The target is a C40 family peptidase from Mycobacteroides.

Target sequence: MRQGDCADLVRGAIWEAVGVDVGPNTDAIAQSPVLEKIIGGIESAQIPQFAQPGDILIFGGTPSTSRAHTRAGTTDRYLVGTEHTGIYIGGGMMLNTPAPGAQVRTDNAAAAGRTTEILRIKP

Starting minibinder sequence: MPHYRTLLAINKLVGREFASLYVARHPDDDDGFDREGRRYFEENQAQFGLPLDPEYWAAFAQAARAALRYYMEEARRAR

Predicted starting complex, target first:
């Protein structure tokens, strides 16, 4: 999956919600100052324990080794090398585009078997 | 307010998804679109515990109708 294709859905949803363009790829979304981190480094099966509908899911990636890549007001390093993103809608499910050129689809995020970070649009 | 507007965005995306599914089954005909759309919306909201507020329905329906026009035109041009 090309990073830009899956990111466009989430980028658009954030624009709809708060009028901010967070950027063209999943790293840009994961590193956006308009999002707060709810929890990171979890197994995807744990998503229903922590996520609320509307939360942004980021799959893959690792914390940056650069001290400059720290979420403002925290000690949390931003993720780099992220692989996929979607919007949680409840019940373990997310809205996403699973492949380049694919139309929006609901998929089981909790079954992804991937390391996940959950982000939320700041109030 | 960000949660509310995010839920509106979710409902618009669900509407686009419904329209895509509908055109795949009914490429030449929209006679059942509104009835099936309302049912899809209600089932989706119930499945995921999302509200049935009129504003969410309006967001779904508007996005679904816009997507229907686009998808049907694309299907006709592919012929």
């Amino acid at each position: 999956m090309r990073q830009g294709d899956c990111a466009d859905l989430v980028r658009g949803a954030i624009w709809e919600a708060v009028g901010v363009d967070v950027g063209p790829n999943t790293d840009a979304i994961a590193q956006s100052p308009v999002l707060e981190k709810i929890i990171g480094g979890i197994e995807s099966a744990q998503i229903p324990q922590f996520a609320q509908p509307g939360d942004i899911l980021i799959f893959g990636g690792t914390p940056s080794t650069s001290r400059a890549h720290t979420r403002a007001g925290t000690t949390d390093r931003y993720l780099v090398g992220t692989e996929h993103t979607g919007i949680y809608i409840g019940g373990g499910m997310m809205l996403n585009t699973p492949a380049p050129g694919a139309q929006v689809r609901t998929d089981n995020a909790a079954a992804a078997g991937r390391t996940t970070e959950i982000l939320r649009i700041k109030p | 307010m960000p949660h509310y507007r995010t839920l509106l965005a979710i409902n618009k995306l669900v509407g686009r998804e419904f329209a895509s599914l509908y055109v795949a089954r009914h490429p030449d005909d929209d006679d059942g679109f509104d009835r099936e759309g309302r049912r899809y919306f209600e089932e989706n909201q119930a499945q995921f515990g999302l509200p049935l507020d009129p504003e969410y329905w309006a967001a779904f329906a508007q996005a679904a109708r816009a997507a229907l026009r686009y998808y049907m035109e694309e299907a006709r041009r592919a012929r």

All structures and effects on binding described here are computed predictions, not laboratory measurements.

Assuming the binder acquires L13V, its complex with the target is predicted to be less stable. L13, in the binder's first helix, rests against the target's L9 and L95, whereas the mutant cannot be placed reliably on the target. Valine is shorter and branches closer to the backbone, so it may fail to reach these two leucines. L13 stays.

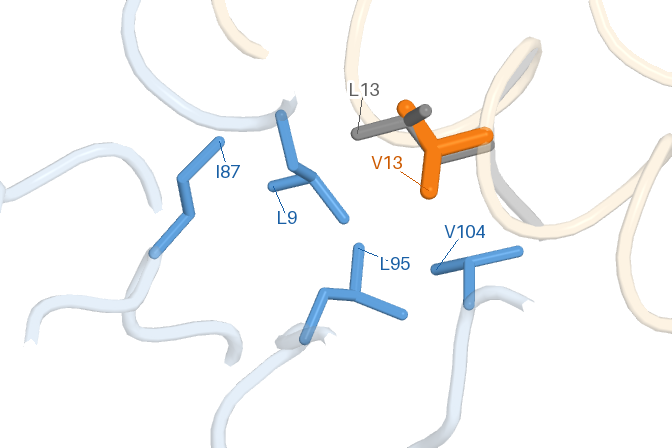
L13V laid onto the earlier pose near target L9, I87, L95 and V104, with the old side chain gray, the new one orange and target residues blue. These views use one predicted model apiece and draw its polar contacts as dashes; a bond that most other predictions lack is treated as absent in the text.

In terms of predicted binding, R5L, I10F and F48P together make the binder inferior to the starting design. In helix 1, R5 hydrogen-bonds to the backbone of target A17, and I10 meets target I87 and I89. In helix 2, F48 covers target I89 and M93. The mutant has no dependable pose. Phenylalanine might crowd position 10 and proline might distort helix 2, but their effects cannot be separated. None is kept.

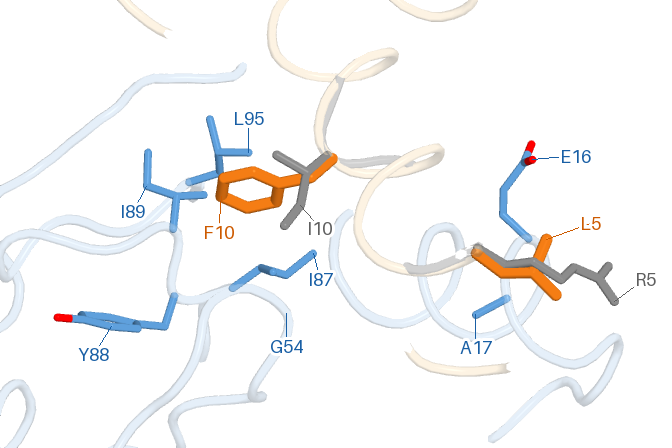
I10F and R5L laid onto the earlier pose, with target E16, A17, I87, I89 and L95.

Predicted binding after L7F is reduced. The binder's L7, in helix 1, only grazes target P53, so there is little direct contact to lose. A rigid aromatic ring may be awkward to accommodate here, although the mutant's placement is too uncertain to show a cause. Leucine is retained.

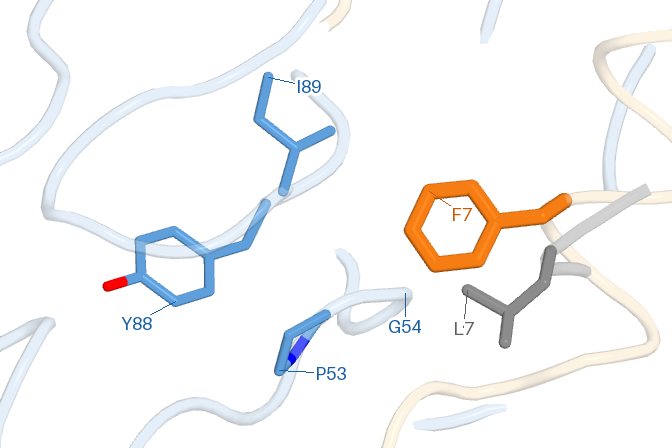
L7F beside target P53, G54, Y88 and I89.

As for E17F, this mutant is expected to bind more loosely. The binder's E17, in helix 1, lies along target V104 and R105 and hydrogen-bonds to both the backbone and side chain of target T106. No reliable pose emerges for the mutant, but a phenyl ring can form neither bond, which plausibly explains the decline. E17 stays.

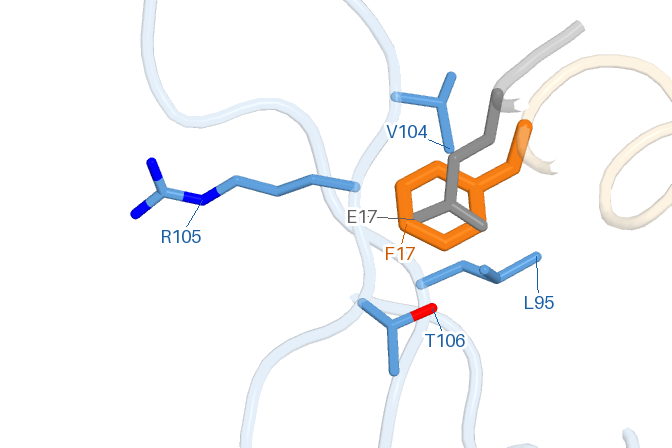
E17F with target L95, V104, R105 and T106.

Consider R5I, K12F and E17K, which together worsen modelled binding. All three replace helix 1 residues with polar partners: R5 bonds to the backbone of target A17, K12 forms a salt bridge with target E16, and E17 bonds to target T106. The new lysine could also be repelled by target R105. With no trustworthy pose, the blame cannot be apportioned, and the set is dropped.

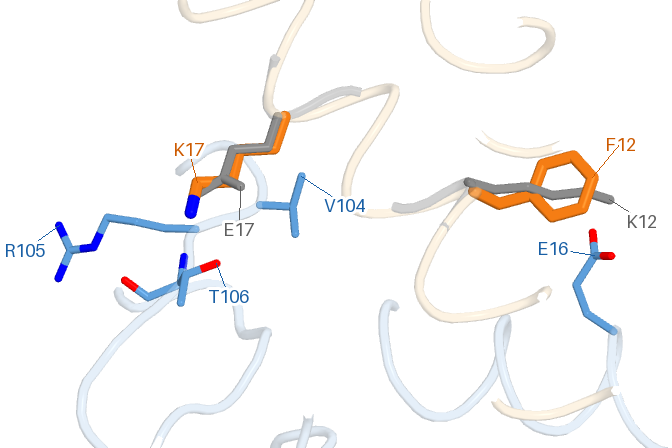
E17K and K12F laid onto the earlier pose, with target E16, V104, R105 and T106.

The binder bearing P2L, R5L and F48I is predicted to engage the target less tightly than the starting design does. Originally, binder P2 touches target P123, binder R5 meets target A17, and binder F48 lies over target I89 and M93. Where the replacements sit is unresolved. All are hydrophobic, which suggests that greasy side chains are not enough without a matching shape. The starting design remains the best design so far.

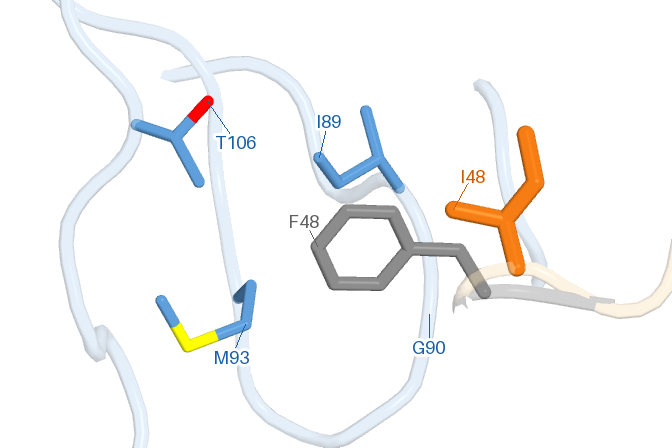
F48I laid onto the earlier pose near target I89, G90, M93 and T106.

If the binder takes on H3W, T6L and A9R, the complex is expected to be less stable. Along helix 1, H3 brushes target P53, T6 sits against target G54, and A9 faces target A13 and E16. Enlarging three residues on one helical face may prevent it from seating, but the mutant yields no clear arrangement to confirm this. All three are discarded.

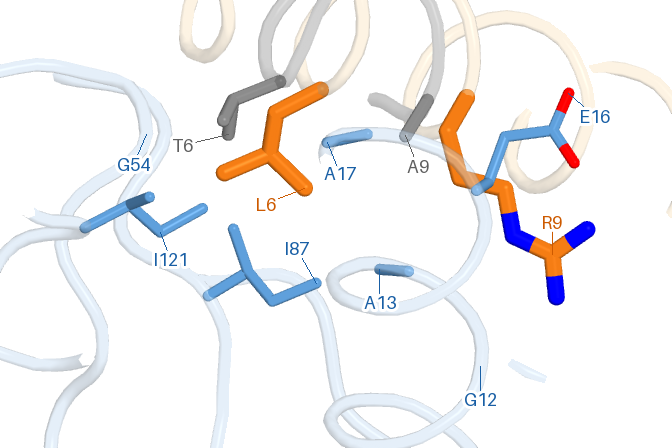
T6L and A9R among target A13, E16, A17, G54, I87 and I121.

For predicted binding, R5K puts the binder on par with the starting design. Lysine keeps the positive charge and still leans on target A17, but loses arginine's hydrogen bond to that residue's backbone. The bond therefore seems to contribute little. With no gain to carry forward, R5 stays.

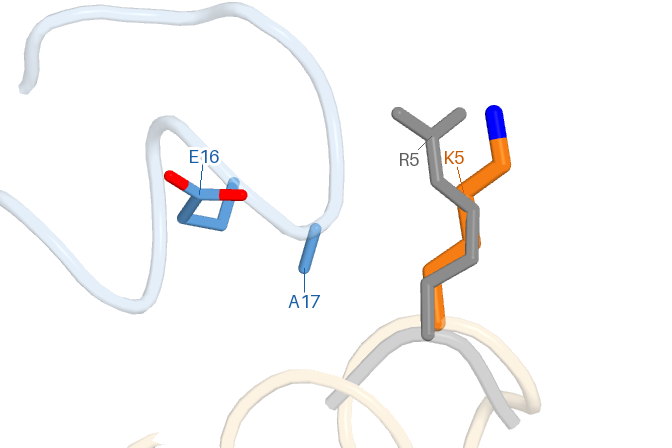
R5K next to target E16 and A17.

Computed binding after T6M is greatly improved. Threonine at this helix 1 position contacts only target G54. Methionine keeps that contact and also reaches target A13, A17, I87 and I121. Its long, flexible, nonpolar side chain appears to fill a hydrophobic recess between the target's helix and strands that the short, polar threonine leaves open. This mutant becomes the best design so far.

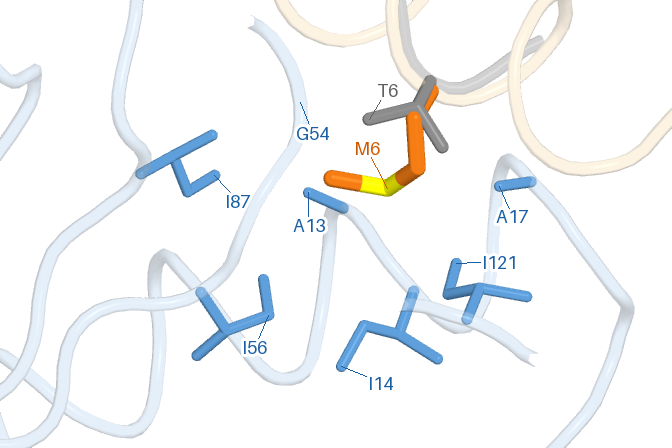
T6M surrounded by target A13, A17, G54, I56, I87 and I121.

Turning to F48Y, the mutant is predicted to bind much like the best design so far. The binder's F48 contacts target I89, G90 and M93, and tyrosine retains I89 and M93. The ring presumably does similar work in both cases, while the added hydroxyl gains no hydrogen bond to the target. The mutation is not adopted.

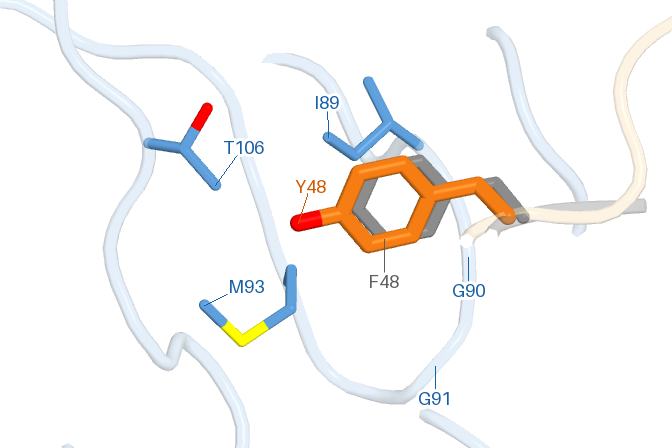
F48Y with target I89, G90, G91 and M93.

Consider E17D, which makes predicted binding far worse. Aspartate retains contact with target R105 and a hydrogen bond to target T106, but loses the bond to the T106 backbone and the contact with target V104. Binder S20 also stops nestling against target Q103. Because the charge is unchanged and the side chain is just one methylene shorter, reach is the likely issue. Glutamate is kept.

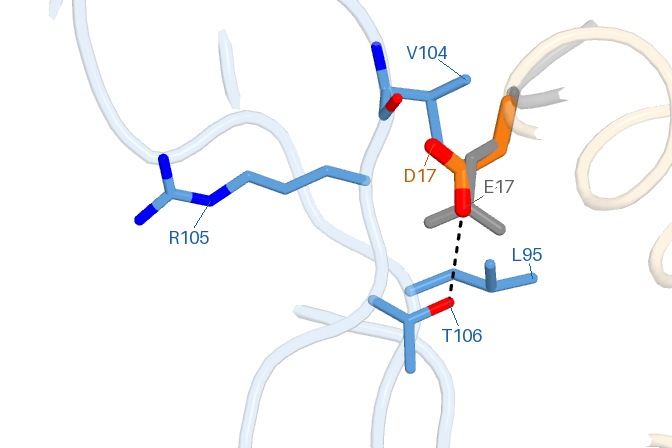
E17D alongside target L95, V104, R105 and T106.

The binder bearing A9V, V14L and S20R, all in helix 1, is modelled to engage the target more tightly than the best design so far. Where A9 touches only target A13, valine adds target E16 and A17. L14 merely skims target I89, L95 and T106, in place of valine's firmer contact with L95. R20 stays against target Q103 but trades serine's hydrogen bond there for one to the backbone of target V104.

Elsewhere, binder H3 gains a hydrogen bond to target Q52, while binder E17 and Y71 lose their packing against target V104 and Q103, respectively. Fuller packing at position 9 and the new bonds may outweigh the losses, though no single mutation can be credited. All three are carried forward.

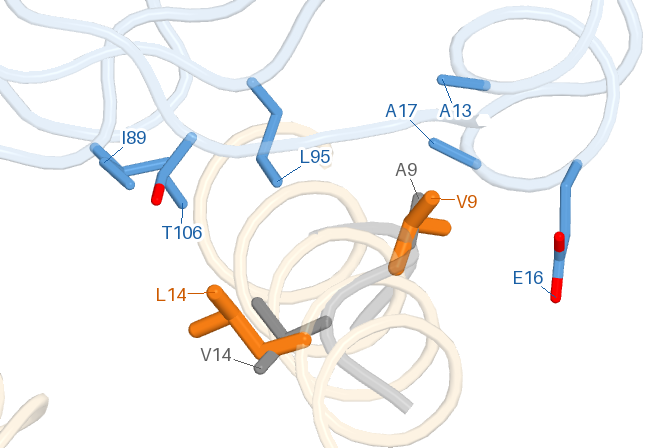
A9V and V14L with target A13, E16, A17, I89, L95 and T106.

Assuming the binder acquires L7F, F48N and L50K, the computed complex is less stable. F7 touches target P53 as leucine does. N48 gives up the ring's packing against target I89, G90 and M93 for contact with P53 and a hydrogen bond to the I89 backbone. K50, in a binder loop, loses hold of P53. Binder Q47 gains target G91, but binder H3 separates from target Q52 and binder M6 from target G54. These scattered losses may outweigh the gains, and the set is rejected.

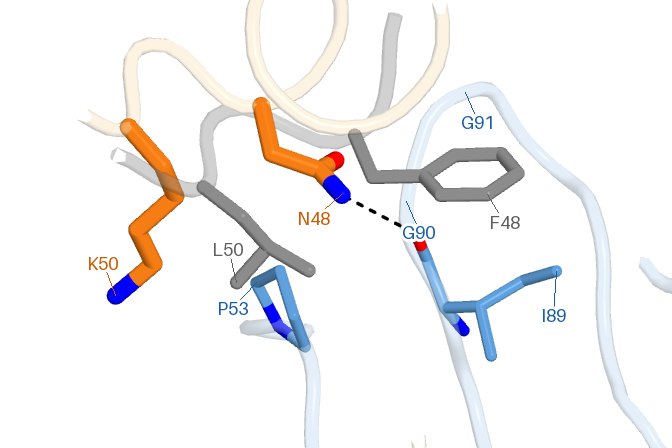
F48N and L50K near target P53, I89, G90 and G91, with the old binder laid onto the new pose.

In terms of expected binding, F48M makes the binder superior to the best design so far. Methionine keeps target I89 and exchanges target G90 and M93 for P53, which binder L50 no longer contacts. The neighbouring binder residue Q47 now settles against G90 and hydrogen-bonds to the backbones of I89 and G90. A slimmer, flexible side chain may let helix 2 fit this strand better, so part of the benefit could be indirect. M48 is adopted.

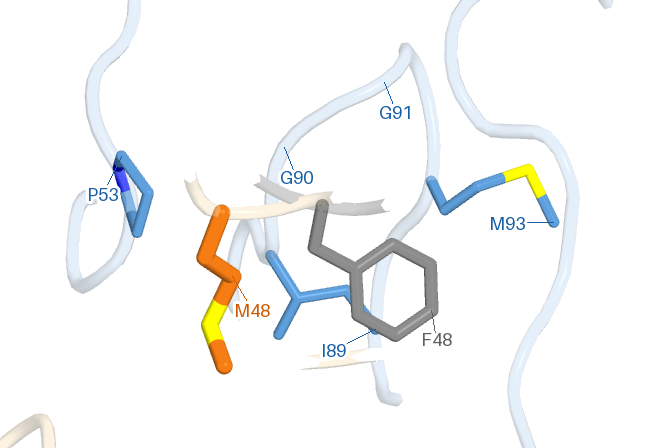
F48M beside target P53, I89, G90, G91 and M93.

Predicted binding after V9K is essentially unchanged. Lysine still contacts target A13 and E16 and adds a salt bridge to E16, but gives up target A17. Binder P2 also loses target I121, and binder M6 loses target I87. The new charge pair seems to do no more than offset the lost packing, so V9 stays.

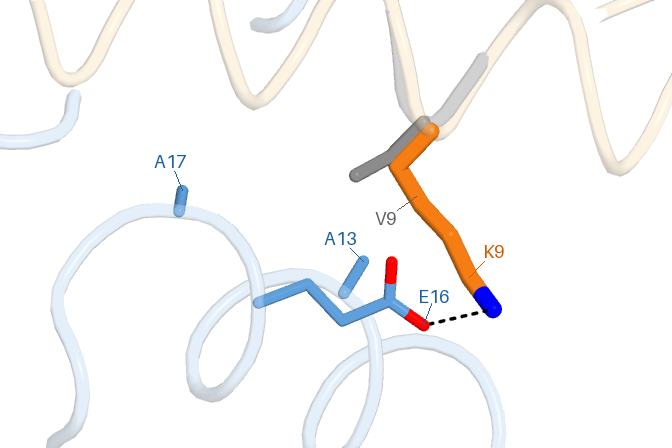
V9K facing target A13, E16 and A17.

As for R5A, the mutant is expected to bind about as well as the best design so far. In that design, binder R5 simply rests on target A17 without a hydrogen bond, and alanine preserves the contact. Arginine's length and charge thus appear dispensable here, though removing them brings no advantage and R5 remains.

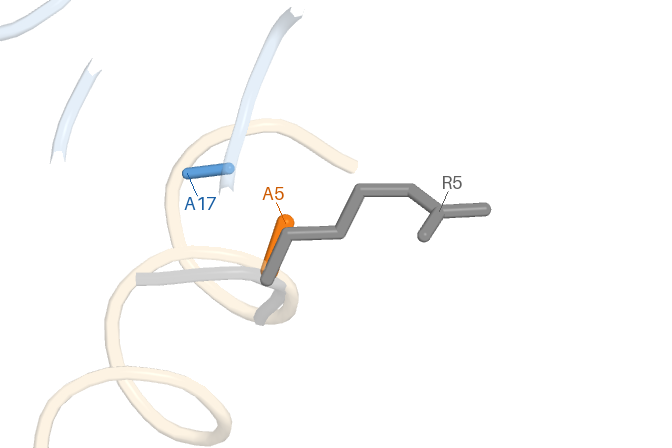
R5A next to target A17.

Consider I10V, which leaves modelled binding about the same. The binder's I10 fits against target I87, I89 and L95. Valine, one carbon smaller, makes only glancing contact with these and target G54. The looser fit has no evident cost, perhaps because valine preserves isoleucine's branching next to the backbone. I10 is retained.

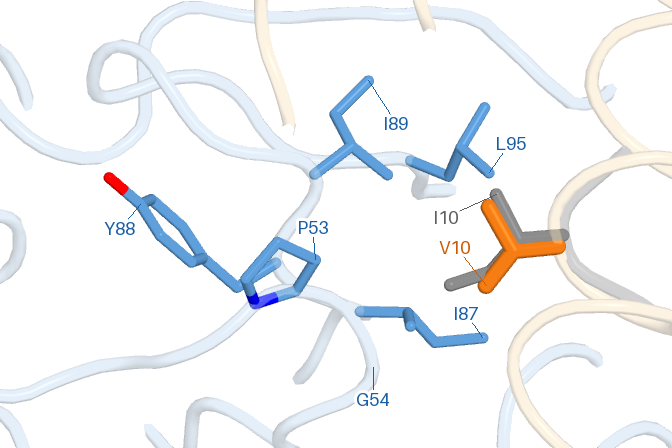
I10V with target G54, I87, I89 and L95.

The binder bearing I10L is predicted to hold the target less tightly than the best design so far. Leucine keeps target I87 and I89 but misses target L95, while binder Q47 gains target G91. Leucine and isoleucine are the same size, and the smaller valine is tolerated, so the position of the branch probably matters more than volume. Isoleucine again stays.

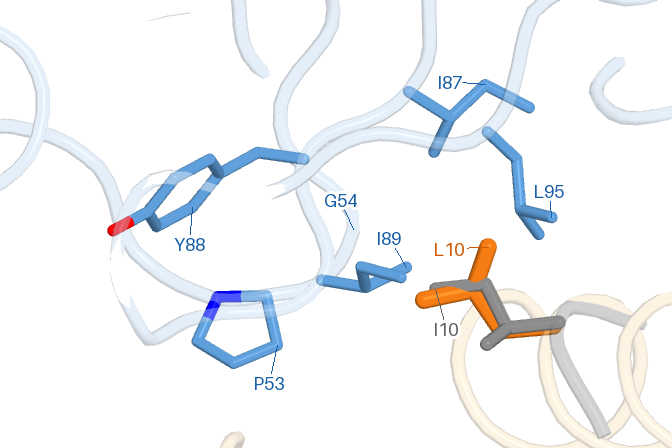
I10L with target G54, I87, I89 and L95.

If the binder acquires L14G, Y40F and N44L, the complex is predicted to be about as stable as before. Glycine removes helix 1 residue 14's contact with target L95. In helix 2, F40 loses tyrosine's faint contact with target T106, and L44 grazes target I89 much as asparagine does. These positions seem peripheral, although opposing effects could be cancelling. None of the mutations is kept.

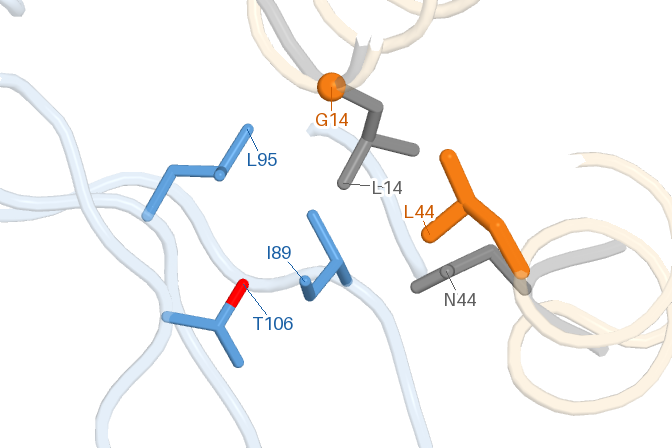
L14G and N44L near target I89, L95 and T106.

The best design overall carries T6M, A9V, V14L, S20R and F48M. It is predicted to bind far better than the starting design, with a confidently modelled interface.

Final sequence: MPHYRMLLVINKLLGREFARLYVARHPDDDDGFDREGRRYFEENQAQMGLPLDPEYWAAFAQAARAALRYYMEEARRAR

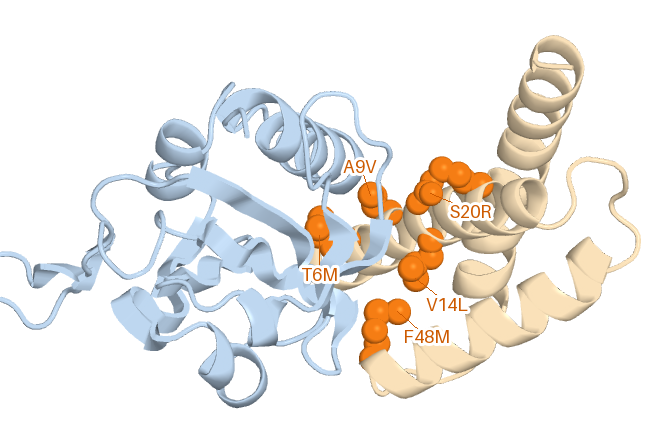
The whole final complex, with the target pale blue, the binder pale orange and side chains that differ from the start as orange spheres.

Against this target, the predictions favor a first helix with a well-fitted nonpolar face. The clearest gain comes from methionine at binder position 6, reaching target A13, A17, I87 and I121. Position 10 prefers isoleucine or valine to leucine against target I87, I89 and L95, whereas position 13 prefers leucine to valine against target L9 and L95. The polar anchor is glutamate at position 17, long enough to bond to both the side chain and backbone of target T106. Binder V9, L14 and R20 are favored as a group. In helix 2, methionine at position 48 is preferred to an aromatic ring, with binder Q47 bonding to the target's backbone beside it.

The predictions leave latitude at binder position 5, allow lysine at 9, and appear tolerant at 14, 40 and 44. They argue against shortening E17 or making it aromatic, placing phenylalanine at 7, and assuming that a chemically similar residue will do the same job at 10 or 13.